Designing a minibinder for a head-tail connector protein

A proline set within a helix marks this site on a head-tail connector protein from Alcaligenaceae. Around it lie leucines, aromatic rings and charged side chains.

Target sequence, possibly one domain of the protein: MAILTLDQAIAHCRVESDYPADQLLPYMVAAENYVISHLNRVVFESEQALNNALDSLPSTLGAAFDAYQTALGVARQVENVAQRETMIGVAQIKYHAAQNAARRTLDGIVINGAIHAAMLLTLGNLFVNREADVVGASVAMLPTGVPELLRPYRMVQMP

Starting minibinder, 89 residues: PSPDEVMRLIEELAAIVEDFASGGGVTSPEALSMGVEVLKNVKSEELRRIIIAIIETIGDPELSPEESKRRLRELVAQLLAAGKRHHHQ

Folding the sequences together gives this model.
């Protein structure tokens, strides 16, 4: 998913307009992924993008369910107990991954000013601190204010 | 959508999920599609959580048919009760 543009990244990081894009792109992706992971939701560029993703879920989950049932059918024909149990476990893991992806889409959110600002702030922090490790410091936290910008929109996982 | 339209969508979802849970001919993709349609039209966090739980229960292959039916009926009851509370506001 690409929410930030290169022009936004160049302007926010205050680098030359000819700054190598391949040196910014990893930080842009990391900033987006960091914020999305904190939200625990897919971020969509528009309401239409969210609705399109939601509309595809019945087909996507249906296909994943069918693949799971087929894999169980194959596993249940295997006489070796350890092999059969491993095959069932792999099928379960694959289906649970599809369910988790579906859950994040079901909880999806359309980009807003707070999420956009959080991504830019995180980008700036990652970019500034790209060389900060010389003194043994690590960037382990979102910048000050980013968690508070995101808090109204964060989806907390329940056990 | 208007409060009346939202309540109508909730009632349609409840009927479709009950039919699905009872083996009455509604298929899993049909029930999921209705769940998604209602979810797109509901803003209440309470209602959304119930609808998402319904969608996840329909798609859960680890539930026995009897446990799936039991959970879906409980969720439908919760959906209708919450829908009526929001409709009266």
């Amino acid at each position: 998913m690409a929410i930030l543009t290169l022009d936004q990244a160049i302007a926010h990081c205050r680098v030359e307009s000819d700054y190598p894009a391949d040196q910014l792109l990893p930080y842009m992706v990391a900033a987006e992924n960091y914020v999305i992971s904190h939200l625990n939701r897919v971020v969509f560029e528009s309401e239409q993008a969210l609705n399109n993703a939601l509309d595809s879920l019945p087909s996507t989950l249906g296909a994943a369910f069918d693949a799971y049932q087929t894999a169980l059918g194959v596993a249940r024909q295997v006489e070796n107990v350890a092999q059969r149990e491993t095959m069932i476990g792999v099928a379960q893991i694959k289906y649970h991954a599809a369910q988790n992806a579906a859950r994040r889409t079901l909880d999806g959110i359309v980009i807003n000013g707070a999420i956009h600002a959080a991504m830019l702030l995180t980008l700036g922090n990652l970019f500034v601190n790209r060389e900060a490790d010389v003194v043994g410091a690590s960037v382990a936290m979102l910048p000050t204010g980013v968690p508070e910008l995101l808090r109204p929109y964060r989806m907390v996982q329940m056990p | 959508p208007s409060p009346d339209e939202v309540m109508r969508l909730i009632e349609e979802l409840a009927a479709i999920v009950e039919d699905f849970a009872s083996g009455g001919g509604v298929t899993s993709p049909e029930a999921l599609s209705m769940g998604v349609e209602v979810l797109k039209n509901v803003k209440s966090e309470e209602l959304r959580r119930i609808i998402i739980a319904i969608i996840e229960t329909i798609g859960d292959p680890e539930l026995s048919p009897e446990e799936s039916k039991r959970r879906l009926r409980e969720l439908v009851a919760q959906l209708l009760a919450a829908g009526k509370r929001h409709h009266h506001q």

All structures and binding effects here are computer predictions, not measurements. Each step changes the binder and is compared with the parent sequence, the best design so far. Residues belong to the binder unless marked as the target's.

Step 1. Problem: Is L39I+K40D+I52H predicted to be good or bad for binding? Solution: Very bad. In the parent, K40 in helix 2 forms a salt bridge with target D55, and I52 in helix 3 rests against target L106. The variant docks differently, with D40 and, faintly, I39 at target G145 and H52 at target L149. Like-charge repulsion and a lost hydrophobic contact may both disfavour the original site.

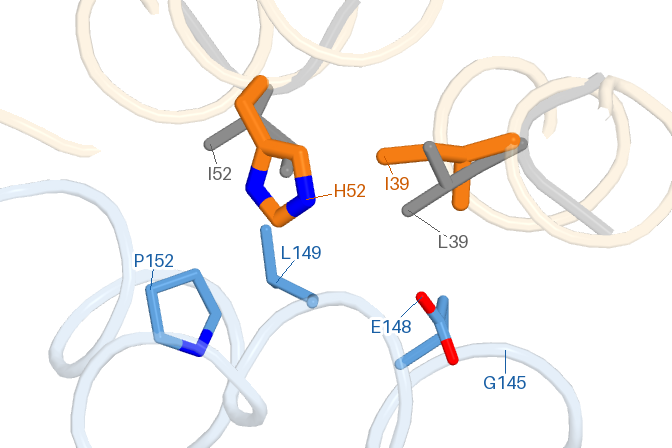
I52H and L39I near target G145, E148, L149 and P152, with the old binder laid onto the new pose (old side chains gray, new ones orange, target residues blue). Here and below, any dashes link polar atoms that lie close in one sampled model; only those that persist from model to model count as bonds in the text.

Step 2. Problem: Does L39M+E45T+D60W reduce the binder's predicted hold on the target? Solution: Yes, the hold is reduced. Positions 39 and 45 contribute little before or after. D60 only grazes target Q99, whereas W60 lies against target L61, Y95, Q99 and A102. However, P61 loses target Y68 and Y95, and K40 loses target L54, so the new contacts may come at the expense of existing ones.

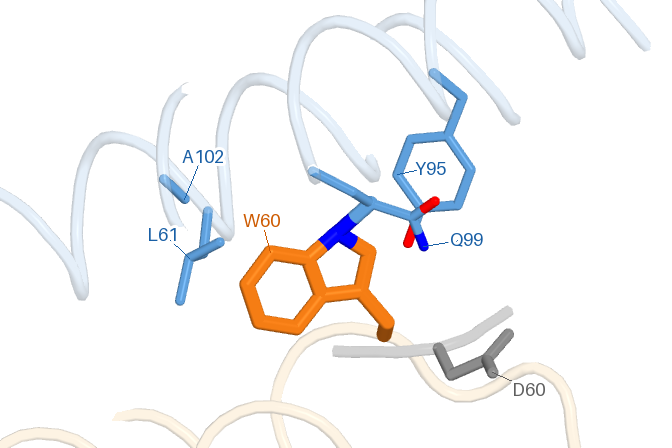
D60W with target L61, Y95, Q99 and A102.

Step 3. Problem: Would you expect L39I+K40N+G59L to destabilise the complex? Solution: Yes, it is likely much less stable, and no reliable binding mode emerges. Neutral N40 cannot form a salt bridge with target D55. In the parent, the backbone of G59 in helix 3 hydrogen-bonds to target Y95, a close approach that leucine might obstruct.

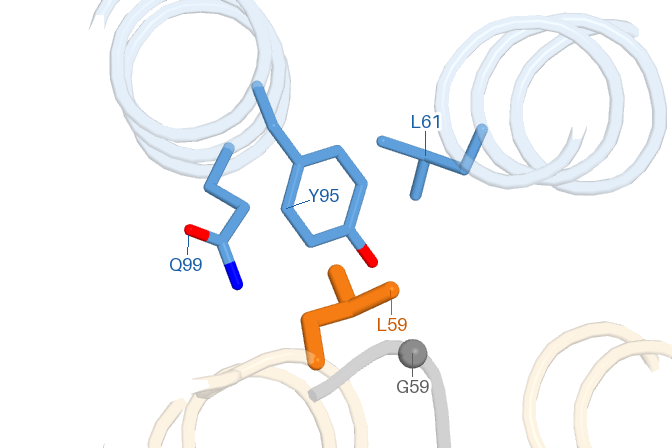
G59L with target L61, Y95 and Q99.

Step 4. Problem: How does P61I+E62A+S64R affect the computed favourability of binding? Solution: It falls sharply, and the binder's placement becomes uncertain. In the parent, P61 nestles among target F65, Y68 and Y95, E62 hydrogen-bonds to target H96, and the loop residue S64 has no lasting contact. Alanine cannot make that hydrogen bond, but no single change can be blamed.

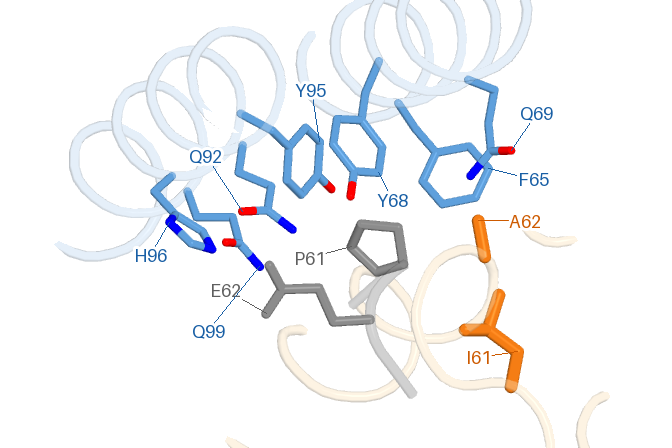
P61I and E62A laid onto the parent's pose, near target F65, Y68, Y95 and H96.

Step 5. Problem: Report the expected binding outcome of E45S+E56D+D60W. Solution: Likely comparable to the parent, which is retained. S45 has no regular partner, D56 preserves the salt bridge to target R103, and W60 spreads from target L61 to L106. The pose shifts, pairing K43 with target E47 but breaking the bond from G59 to target Y95. Gains and losses appear to cancel.

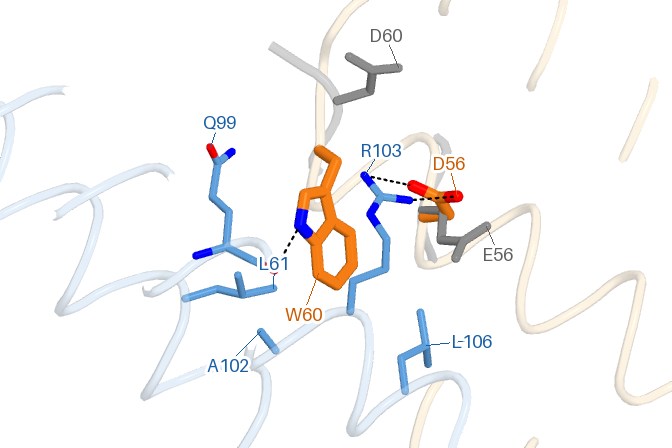
D60W and E56D near target L61, Q99, R103 and L106, with the old binder laid onto the new pose.

Step 6. Problem: Good or bad for predicted binding: L32K+P61W+E62H? Solution: Very bad, with no dependable docking. L32 in helix 2 normally covers target P58, whose nonpolar ring offers nothing to a lysine's charge. Tryptophan may also be too large for P61's place among the target's aromatic rings, while H62 replaces the partner of target H96.

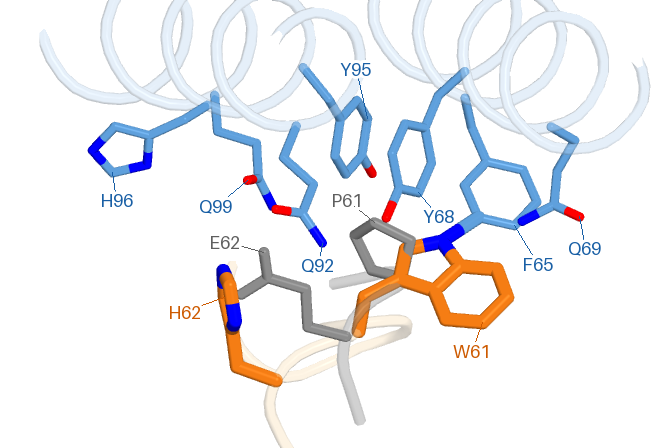
P61W and E62H with target F65, Y68, Y95 and H96.

Step 7. Problem: Does K40E+E56R+E62D loosen the modelled grip on the target? Solution: Yes, greatly. The binder settles elsewhere, with E40 against target L121, R56 at target E148 and P152, and D62 unengaged. Both salt bridges, K40 to target D55 and E56 to target R103, would become like-charge pairs at the original site, which plausibly explains the move.

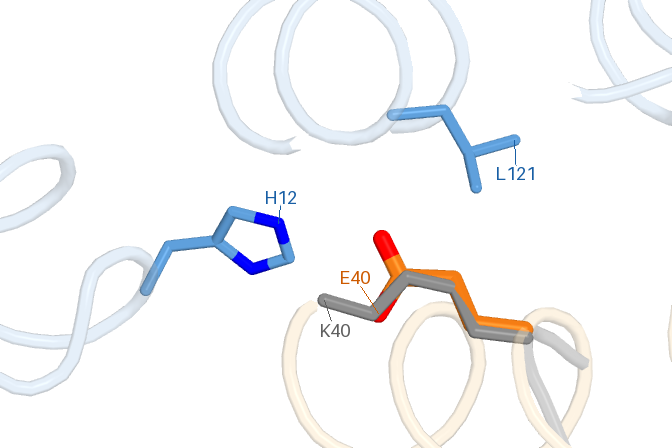
K40E near target H12 and L121, with the old binder laid onto the new pose.

Step 8. Problem: Is K40R+R48L+P61L expected to destabilise the complex? Solution: Yes, severely, leaving no trustworthy pose. Arginine keeps the positive charge facing target D55, and R48 only brushes target L106 in the parent. Leucine may fit the target's aromatic patch less well than P61, but the contacts do not settle the cause.

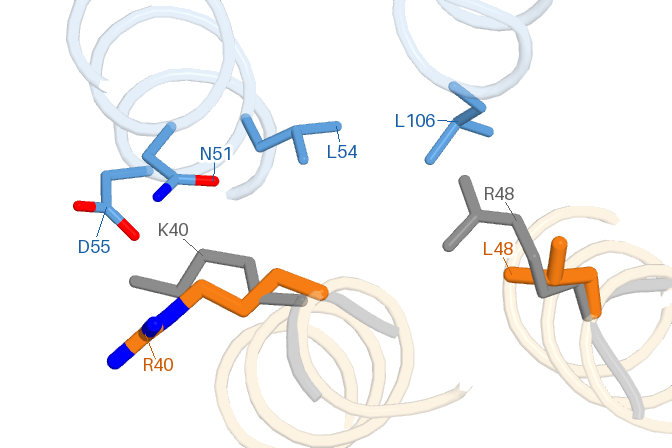
K40R and R48L laid onto the parent's pose, near target N51, L54, D55 and L106.

Step 9. Problem: What does L32R+L39F+G59I do to the predicted favourability of binding? Solution: It drops steeply, and the binder cannot be placed with confidence. R32 would bring charge to target P58, F39 adds bulk near target L54 and L106, and branched I59 may crowd the backbone's approach to target Y95. Any of these could contribute.

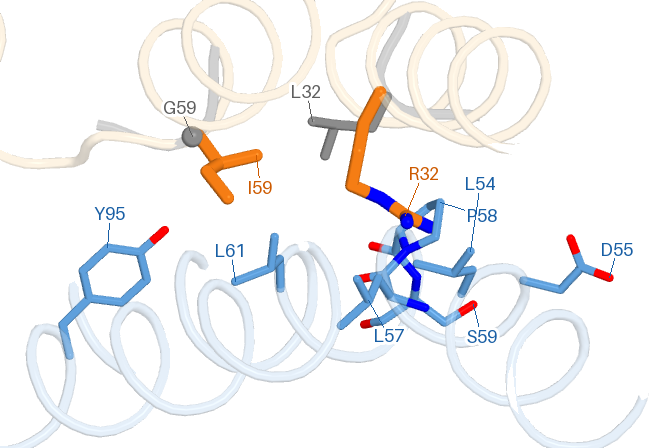
G59I and L32R laid onto the parent's pose, near target P58, L61 and Y95.

Step 10. Problem: Give the expected binding outcome of P29M+V36I+I55V. Solution: Likely far poorer than the parent. Yet M29 meets target P58 more fully than proline does, I36 keeps target L54 and P58, and V55 keeps target L106. K40 loses target L54, while E45 gains a salt bridge to target R41. These modest differences do not explain so large a decline.

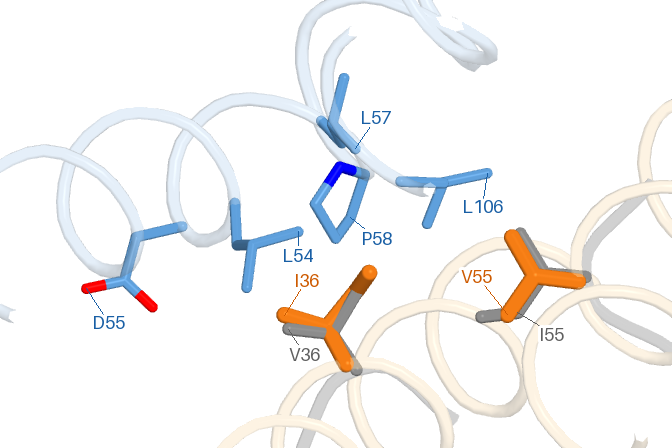
V36I and I55V with target L54, P58 and L106.

Step 11. Problem: Is V36M+G59L+P61L good or bad for computed binding? Solution: Very bad, and no convincing complex forms. All three changes enlarge residues that already meet the target: V36 at target L54 and P58, G59 at target Y95, and P61 at the aromatic patch. Crowding is a reasonable inference.

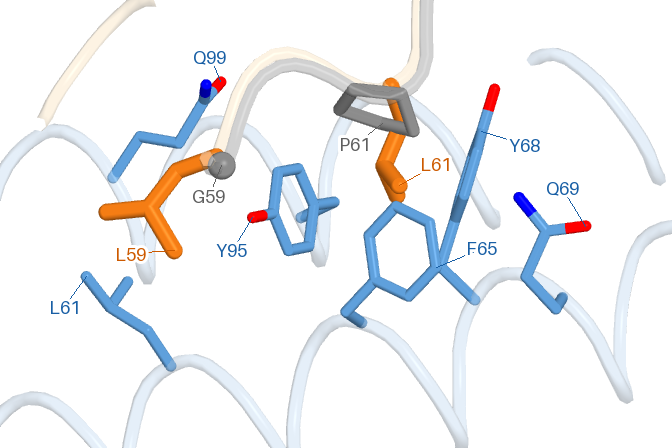
P61L and G59L with target L61, F65, Y68 and Y95.

Step 12. Problem: Does S28F+P29E+D60S weaken the predicted hold? Solution: No, the hold becomes firmer, and this variant becomes the parent sequence. S28 in helix 2 has no steady partner, but F28 lies across target L61, G62 and F65, where glycine's lack of a side chain probably leaves room for a ring. E29 meets target P58 and S59, L32 gains target L61, and S60 still only skims target Q99. The added hydrophobic contact may outweigh the lost bond from E62 to target H96, though no change is tested alone.

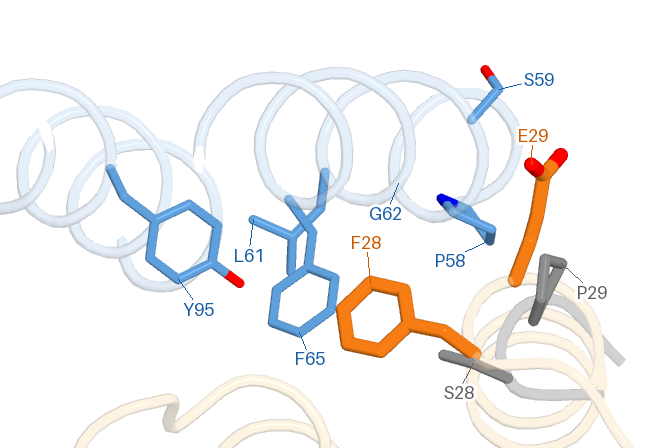
S28F and P29E with target P58, S59, L61, G62 and F65.

Step 13. Problem: Would you expect G59A+P61I+L63E to destabilise the complex? Solution: No, it is likely stabilised, and these changes are carried forward too. Small A59 keeps the backbone bond to target Y95, though not the parent's second one to target Q99. I61 trades target Y68 and Y95 for F65. Unlike the idle L63, E63 lies against target Y68 and hydrogen-bonds to target H96. E62 now reaches target F65 and Y68 and hydrogen-bonds to target Q69. P61I also appears in step 4, so its effect seems to depend on the accompanying changes.

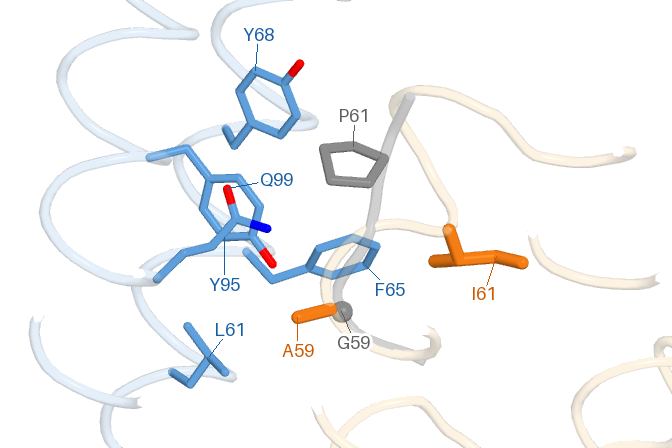
G59A and P61I with target F65, Y68, Y95 and Q99.

Step 14. Problem: How is the computed favourability of binding affected by A59P+I61M+E62K? Solution: It is about the same, so the parent stays. Compact P59 keeps the bond to target Y95 and adds contact with target Q99, while M61 loses target F65. K62 still lies along target F65 and Y68, but replaces E62's salt bridge to target R76 with a like-charge encounter. That bridge therefore seems dispensable, or its loss is offset.

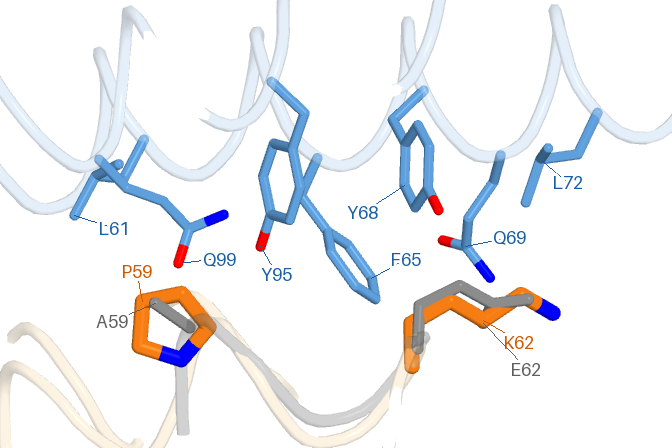
E62K and A59P with target F65, Y68, Q69, Y95 and Q99.

Step 15. Problem: Report the expected binding outcome of R8E+E29D+S60A. Solution: Likely on a par with the parent, which is kept. Position 8 in helix 1 makes no sustained contact, and A60, like serine, hardly reaches target Q99. Shorter D29 loses target S59 and only grazes target P58, which S33 also releases. These contacts appear to be peripheral.

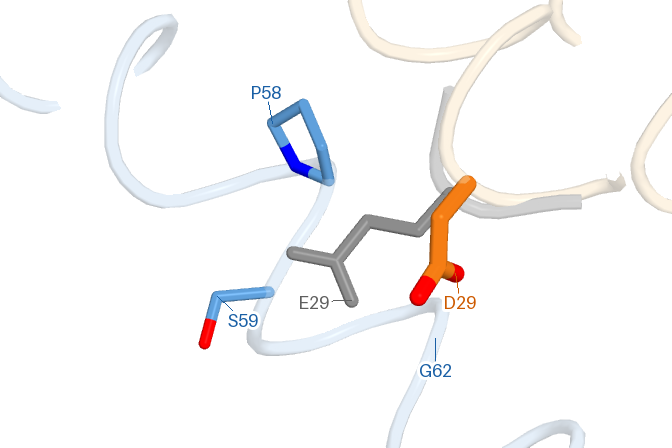
E29D with target P58, S59 and G62.

Step 16. Problem: Good or bad for modelled binding: F28Y+L32K+K40H? Solution: Very bad, with the binding mode left unresolved. Y28 adds a hydroxyl and K32 a charge to the residues covering target P58, L61 and F65. Histidine, shorter and mostly neutral, probably cannot replace K40 opposite target D55.

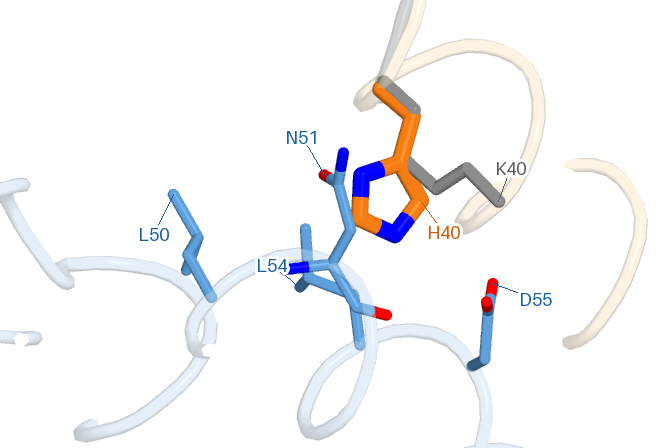
K40H laid onto the parent's pose, near target L50, N51, L54 and D55.

Step 17. Problem: Does L32Y+A59F+I61H lessen the predicted hold? Solution: Yes, by a wide margin. The pose shifts: Y32 hydrogen-bonds to the backbone of target L54, F59 meets target P58 and L61 instead of Y95, and H61 stays at target F65. F28 leaves target L61, G62 and F65 for P58, suggesting that the new rings displace it.

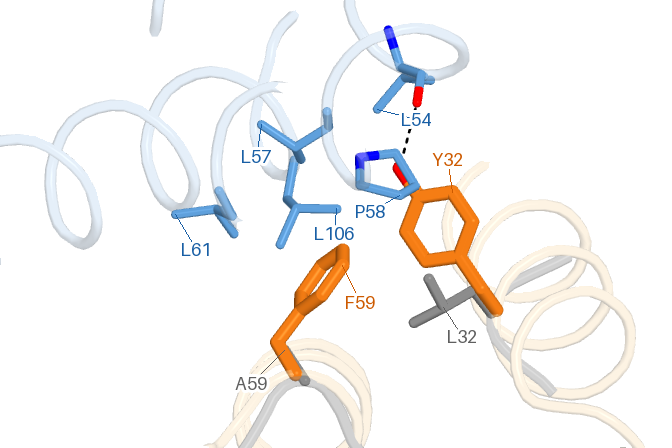
L32Y and A59F near target L54, P58 and L61, with the old binder laid onto the new pose.

Step 18. Problem: Would you expect F28S+E29F+S60D to destabilise the complex? Solution: Yes, it is likely strongly destabilised, and no credible pose is found. Serine cannot cover target L61, G62 and F65 as F28 does. However, the starting design docks with both S28 and D60, so F29 beside target P58 and S59, or the combination, may share the blame.

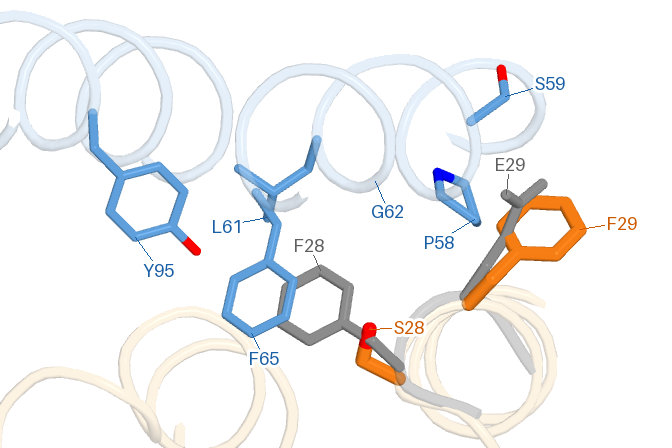
E29F and F28S laid onto the parent's pose, near target P58, S59, L61, G62 and F65.

The best design comes from step 13 and carries S28F+P29E+G59A+D60S+P61I+L63E. It is predicted to bind better than the start, through a confidently modelled interface.

Final sequence: PSPDEVMRLIEELAAIVEDFASGGGVTFEEALSMGVEVLKNVKSEELRRIIIAIIETIASIEESPEESKRRLRELVAQLLAAGKRHHHQ

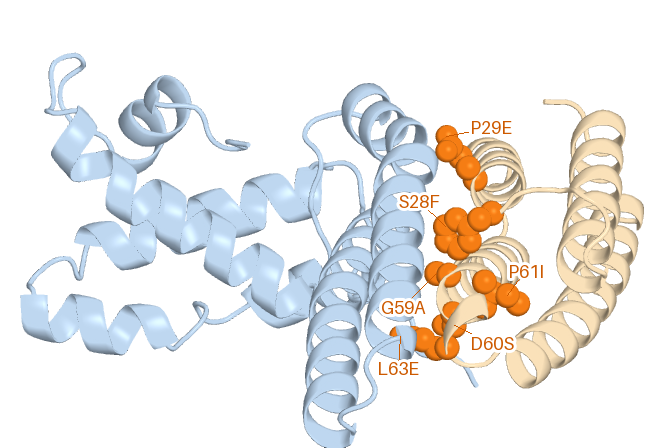
The whole final complex, with the target pale blue, the binder pale orange and side chains that differ from the start as orange spheres.

Because changes come in groups, preferences at single positions remain inferences. In helix 2, the predictions favour hydrophobic cover for target L54, P58, L61 and F65, supplied by F28, L32 and V36, together with K40 opposite target D55. In helix 3, they favour I52 and I55 against target L106, an acid at 56 near target R103, and a compact residue at 59 whose backbone can reach target Y95. Beyond these, I61 meets target F65, while E62 and E63 lie along target Y68 and hydrogen-bond to target Q69 and H96, respectively.

Positions 8 and 60, and the charge at 62, look more forgiving, although tryptophan at 60 brings no predicted gain. The predictions favour avoiding charged or aromatic residues at 32, replacements for K40, and leucine, isoleucine or phenylalanine at 59: every variant containing one of these fares far worse.